Scientist: The target is acetolactate synthase from Edaphobacter, possibly just one domain of it.

Target sequence: MVWTYRITAVARPRLVMRLAQVYDQHLLEIDRMSIVRERDVTAVRIEVQCDEYLAHRIHAKLYRLTDIAHVELSNAQEGIVSEGDIPSPNAPSQFDPMTPQP

Starting nanobody: QVQLQESGGGLVQTGGSLRLSCKASGRTFSKDDFAWSRQAPGKQREFVASIDYKDGSTYYSGSVKGRFTVSRDNAKETVYLQMNDLKPEDSAVYYCAAIVPLGGGPFGPLGIYWGRGTQVTVSS

The two are predicted to dock like this:
């Protein structure tokens, strides 16, 4: 599964390396990373491939780092369903138990 | 592309309150994150607070936590910093920043844009 981390942080020396170390400690390769830093603010996006359990463990560890103001974890499939519409055959949807064919 | 204008600064006595405003004009205010920072003369710029666009979560530096509150009003395209129980060490120029997606999806380019600042002076 592909996971994206959206991170807002205080700009500090070695912040990017401290973020990368969290993934490295879990033997996880970063597939994509974007960084912008202006004055005392840093915004980072990170993409990795891993199972959901590891993705949430990483998120919890990032959340606890000093200088991290916000970290959001998202998955491309969850992004599709974020408004309560479920792309899976999601029989458990409370407003779409089964879509009749048009 | 994004222009930020801070207002609401001024002179206030210790223990007083001020509310700063940051009017943003530009593309999509509702998908931008915002931050406040400050700089006193002869000191390094200091992060103060931030607010996330998606879930509205907030973050505060230790020096202001419990005294300052950041908020946003999407309809007015304005970010606020409510500053209570002000102390002389809060005297600074306060800057607003926007963290702006510039297009191209989640890994597209980002911009960080700063306003010109507003002066807050806390007297004893």
């Amino acid at each position: 599964m592909v996971w994206t981390y959206r991170i807002t942080a205080v700009a500090r020396p070695r912040l990017v390396m401290r973020l990368a170390q969290v993934y490295d400690q879990h033997l996880l390769e970063i597939d994509r990373m974007s960084i912008v830093r202006e004055r005392d603010v840093t915004a980072v996006r990170i993409e990795v491939q891993c199972d959901e359990y590891l993705a949430h463990r990483i998120h919890a560890k990032l959340y606890r780092l000093t200088d991290i103001a916000h970290v959001e974890l998202s998955n491309a499939q969850e992004g599709i369903v974020s408004e309560g519409d479920i792309p899976s055959p999601n029989a458990p949807s409370q407003f779409d138990p089964m879509t009749p064919q048009p | 592309q994004v222009q930020l204008q801070e207002s609401g600064g001024g002179l206030v006595q210790t223990g007083g309150s001020l509310r700063l405003s940051c009017k943003a004009s530009g593309r999509t205010f509702s998908k931008d994150d915002f931050a406040w920072s400050r700089q006193a003369p002869g000191k390094q710029r200091e992060f103060v607070a931030s607010i996330d666009y998606k879930d509205g979560s907030t973050y505060y530096s230790g020096s202001v936590k419990g005294r300052f509150t950041v908020s946003r009003d999407n309809a007015k395209e304005t970010v606020y910093l409510q500053m209570n129980d002000l102390k002389p060490e809060d005297s600074a120029v306060y800057y607003c920043a926007a963290i702006v997606p510039l297009g191209g999806g989640p890994f597209g380019p980002l911009g960080i844009y700063w306003g010109r600042g507003t002066q807050v002076t806390v007297s004893s």

Where is the site?

Colleague: Mostly on the target's strands and nearby loops, where valines lie among charged residues. Numbering is sequential along each chain. All structures and outcomes here are computed, not measured in an assay.

Scientist: The binder's Tyr53, in CDR2, lies against the target's Arg6. What does Tyr53Ser do?

Colleague: The design ranks far lower, with no reliable pose. Serine probably cannot replace the broad surface a ring offers arginine.

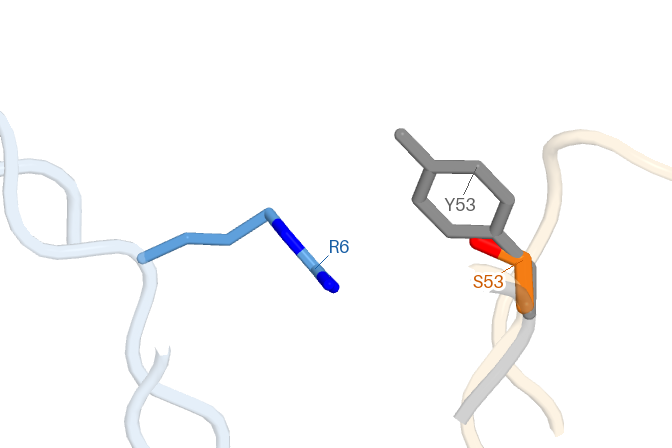
Tyr53Ser near the target's Arg6, with the old side chain gray, the new one orange and target residues blue. In every panel, a dashed line is a polar contact in that particular model; the discussion ignores those that don't recur across predictions.

Scientist: In CDR3, Ile112 touches the target's Val36, Arg37, Glu38 and Val41. And Ile112Thr?

Colleague: A much weaker binder is expected, and its placement is uncertain. Smaller, polar threonine likely covers the valines poorly.

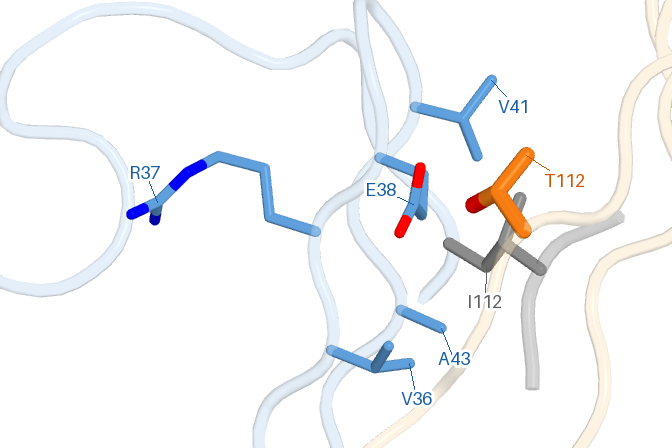
Ile112Thr with the target's Val36, Arg37, Glu38 and Val41.

Scientist: What about Ile99Leu? That CDR3 isoleucine rests on the target's Val41.

Colleague: It ranks far lower and yields no trustworthy pose. Leucine is equally greasy but branches farther out, so shape may matter.

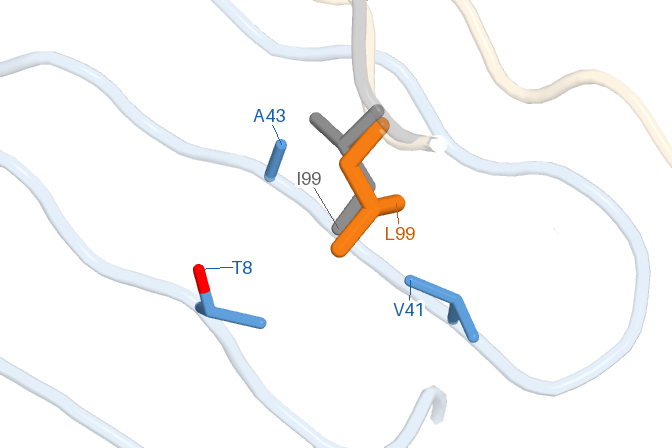
Ile99Leu with the target's Thr8, Val41 and Ala43.

Scientist: Tyr59, in CDR2, meets the target's Ile68 and Ala69. How does Tyr59Phe fare?

Colleague: About the same, so it isn't kept. In a shifted pose, the ring holds both contacts and adds the target's Asp67. The hydroxyl seems dispensable.

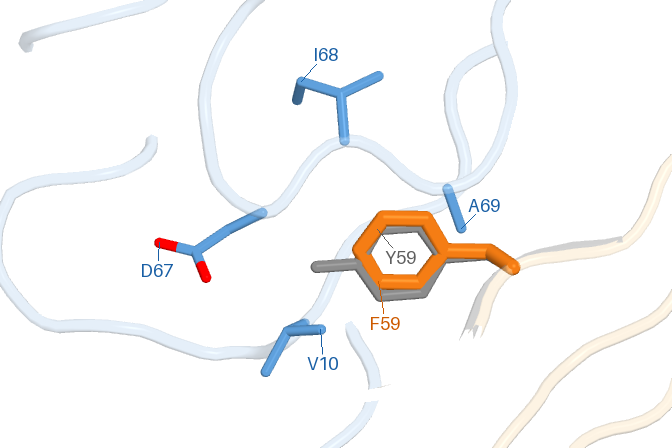
Tyr59Phe with the target's Asp67, Ile68 and Ala69.

Scientist: Asp33Thr changes a CDR1 residue that forms a salt bridge with the target's Arg6.

Colleague: That ranks higher and becomes the best design so far. Threonine touches and hydrogen-bonds to the target's Thr8. As the pose shifts, the binder's Ser50 gains a hydrogen bond to the target's His70, while Asp52 loses its own. The new fit apparently outweighs the lost salt bridge.

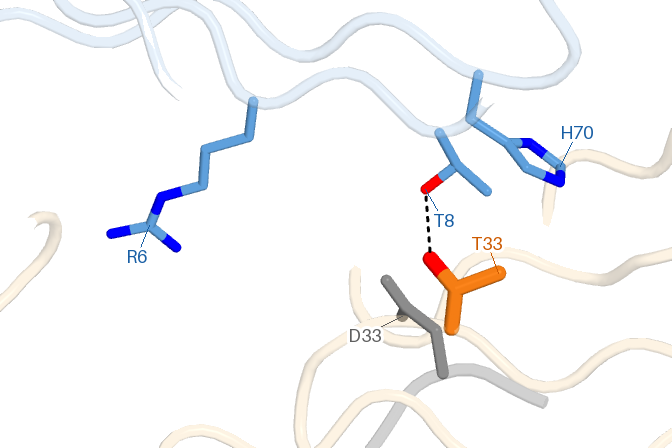
Asp33Thr with the target's Arg6, Thr8 and His70.

Scientist: Then what does Ser50Gly do, at the CDR2 serine now bonded to His70?

Colleague: The ranking drops steeply, and the pose is unresolved. Glycine has no hydroxyl for that bond and may also loosen the backbone.

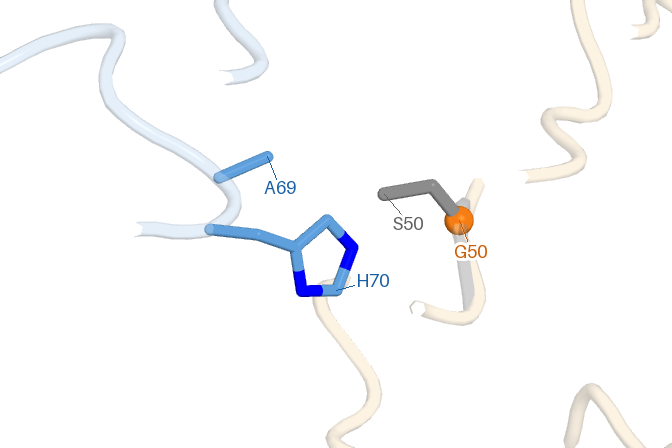
Ser50Gly with the target's Ala69 and His70.

Scientist: The binder's Ile112 now contacts the target's Val36 and Glu38. Suppose we take Ile112Leu?

Colleague: It is expected to be a far weaker binder, with no dependable pose. Being hydrophobic seems insufficient here without isoleucine's shape.

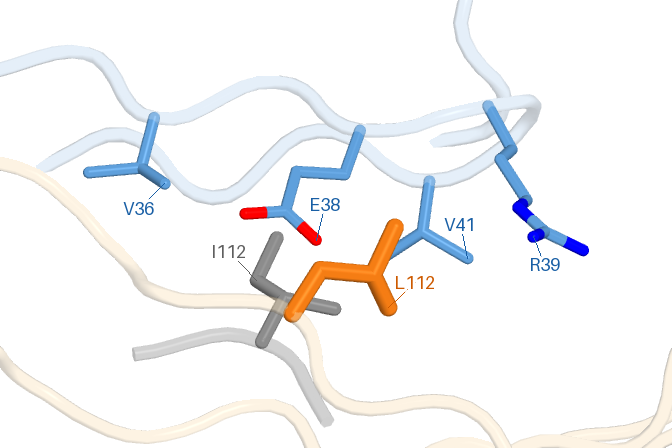
Ile112Leu with the target's Val36, Glu38 and Val41.

Scientist: Asp52, in CDR2, leans on the target's His70. What happens with Asp52Trp?

Colleague: It ranks lower. Tryptophan reaches the target's His70 and Glu72, but the pose moves and the binder's Ser57 loses its hydrogen bond to His70. The ring is probably too bulky.

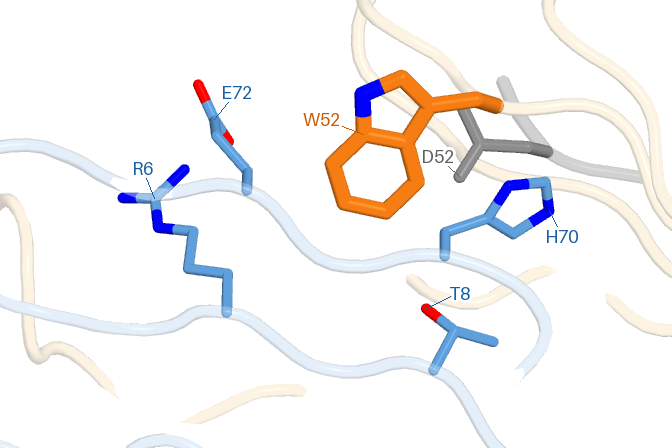
Asp52Trp with the target's His70 and Glu72.

Scientist: And Asp52Glu, at that same contact with His70?

Colleague: We expect a weaker binder. Glutamate still touches His70 in a shifted pose, but its charge sits near the target's Glu72. Extra length and repulsion may both hurt.

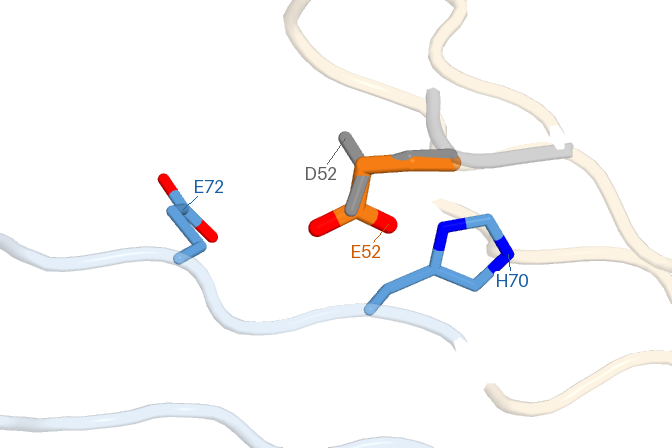
Asp52Glu with the target's His70 and Glu72.

Scientist: Pro101, in CDR3, has no lasting contact with the target. What comes of Pro101Glu?

Colleague: This design ranks higher, so the swap joins Asp33Thr in the best design so far. Glutamate forms salt bridges with the target's Arg6 and Arg45, the likely source of the gain. The pose also shifts, leaving the binder's Asp52 near the target's Glu72.

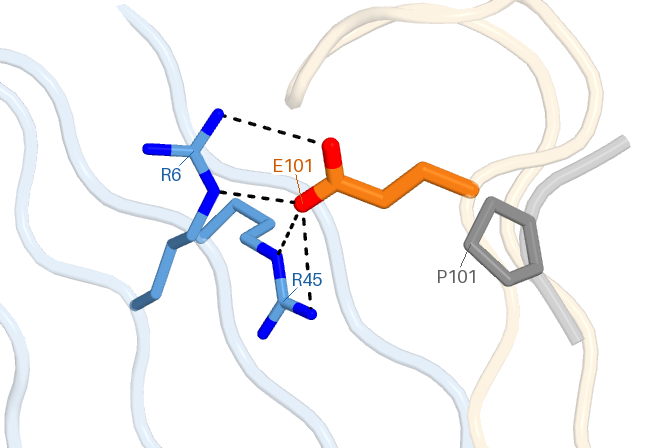
Pro101Glu with the target's Arg6 and Arg45.

Scientist: Another CDR2 acid, Asp55, is also near Glu72. How about Asp55His?

Colleague: The ranking hardly moves, and aspartate stays. Histidine only grazes the target's Glu83, while CDR3 trades some contacts for others. Perhaps this repulsion costs little.

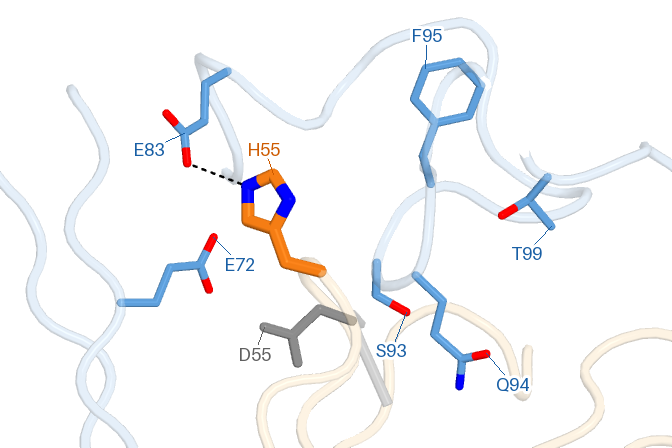
Asp55His with the target's Glu72 and Glu83.

Scientist: What of Ile112Tyr, with the binder's isoleucine against the target's Val36, Glu38 and Val41?

Colleague: It ranks far below the best design so far, with no credible pose. Smaller, reshaped and larger side chains all lose here, suggesting a close fit around isoleucine.

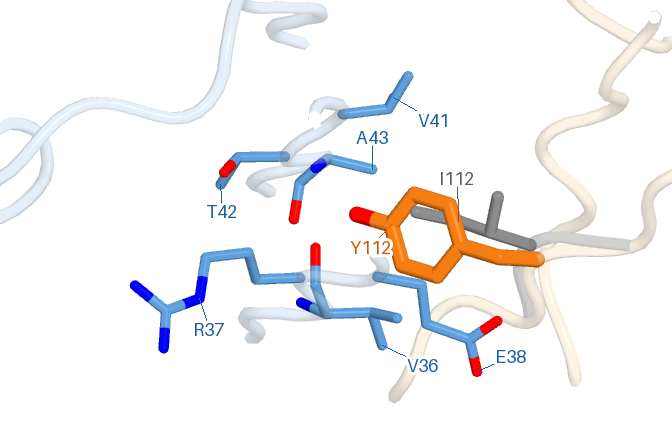
Ile112Tyr with the target's Val36, Glu38 and Val41.

Scientist: Phe107, in CDR3, spans the target's Arg32 to Ser34 and Arg45 to Glu47. What does Phe107Leu change?

Colleague: The design ranks about level, so phenylalanine remains. Leucine keeps only the target's Arg45, adding a backbone hydrogen bond to it. The binder's Gly108 and Leu110 gain contacts in the shifted pose, which may compensate.

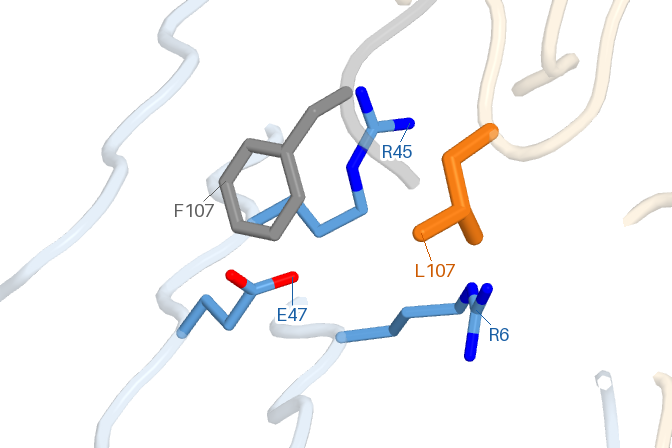
Phe107Leu with the target's Arg45 and Glu47.

Scientist: The binder's Asp52 now touches both His70 and the like-charged Glu72 on the target. And Asp52Ser?

Colleague: That is expected to be a stronger binder, and it becomes the best design so far. Serine keeps the His70 contact and hydrogen-bonds to Glu72. With the pose adjusted, the binder's Thr33 also bonds to Glu72, and its Tyr53 meets the target's Arg6. A small, neutral donor seems to suit a spot where tryptophan and glutamate fare poorly.

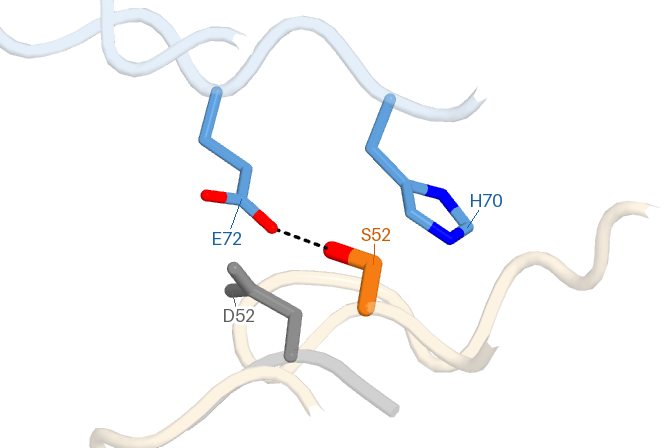
Asp52Ser with the target's His70 and Glu72.

Scientist: How does Tyr53Asp do, with that ring lying against both Arg6 and Glu72?

Colleague: It ranks lower. Aspartate puts negative charge near Glu72, the pose shifts, and the binder's Thr33 loses its hold on the target's Thr8 and Glu72. As with serine here, the missing ring probably matters, and repulsion may contribute.

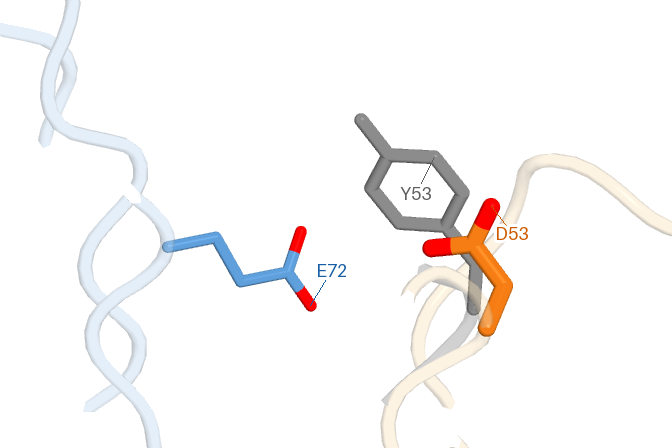
Tyr53Asp with the target's Glu72.

Scientist: The binder's Thr33 touches the target's Thr8 and hydrogen-bonds to Glu72. What about Thr33Tyr?

Colleague: A much weaker binder is predicted. Tyrosine contacts the target's Thr8 and His70, but neither it nor the binder's Ser52 bonds to Glu72, and Tyr53 leaves Arg6. The ring likely crowds this polar cluster.

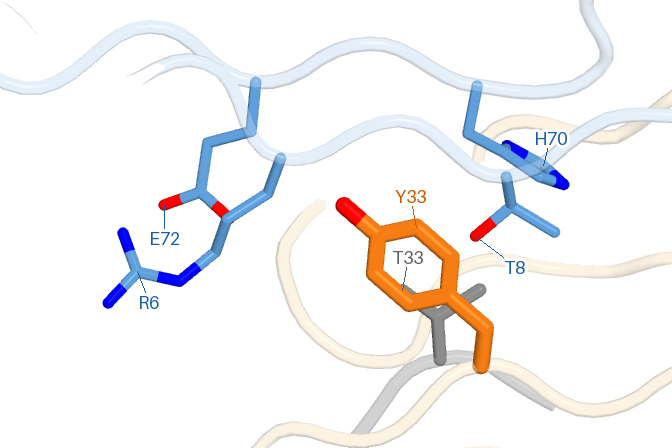
Thr33Tyr with the target's Thr8, His70 and Glu72.

Scientist: Which design is best overall?

Colleague: The one with Asp33Thr + Pro101Glu + Asp52Ser. It ranks far higher than the start, and its interface is confidently predicted.

Final sequence: QVQLQESGGGLVQTGGSLRLSCKASGRTFSKDTFAWSRQAPGKQREFVASISYKDGSTYYSGSVKGRFTVSRDNAKETVYLQMNDLKPEDSAVYYCAAIVELGGGPFGPLGIYWGRGTQVTVSS

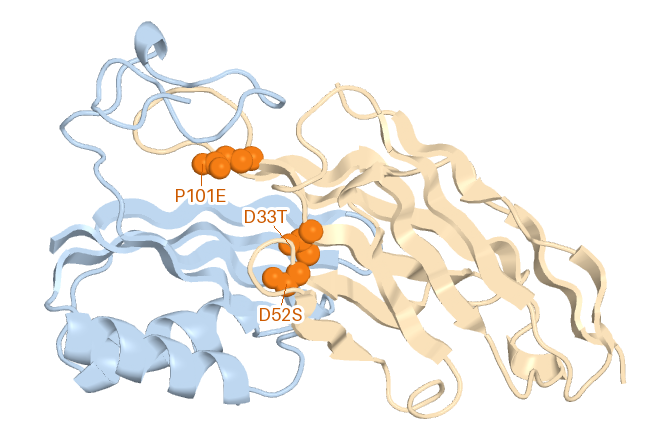
The final complex, with the target pale blue, the binder pale orange and side chains that differ from the start as orange spheres.

Scientist: So what does this target want from a binder?

Colleague: The predictions favor small hydroxyl side chains, the binder's Thr33, Ser50 and Ser52, facing the target's Thr8, His70 and Glu72. They also favor an aromatic ring at binder position 53 against the target's Arg6, and an acid at 101 for the target's Arg45. The binder's Ile99 and Ile112 cover the valine patch, where even leucine is disfavored. Framework residues Phe47 and Trp114 also touch that patch, but are untested.

Binder positions 55, 59 and 107 each tolerate the one swap tried. The predictions argue against bulky rings at 33 and 52, acids at 33, 52 and 53, glycine at 50, and replacing either isoleucine.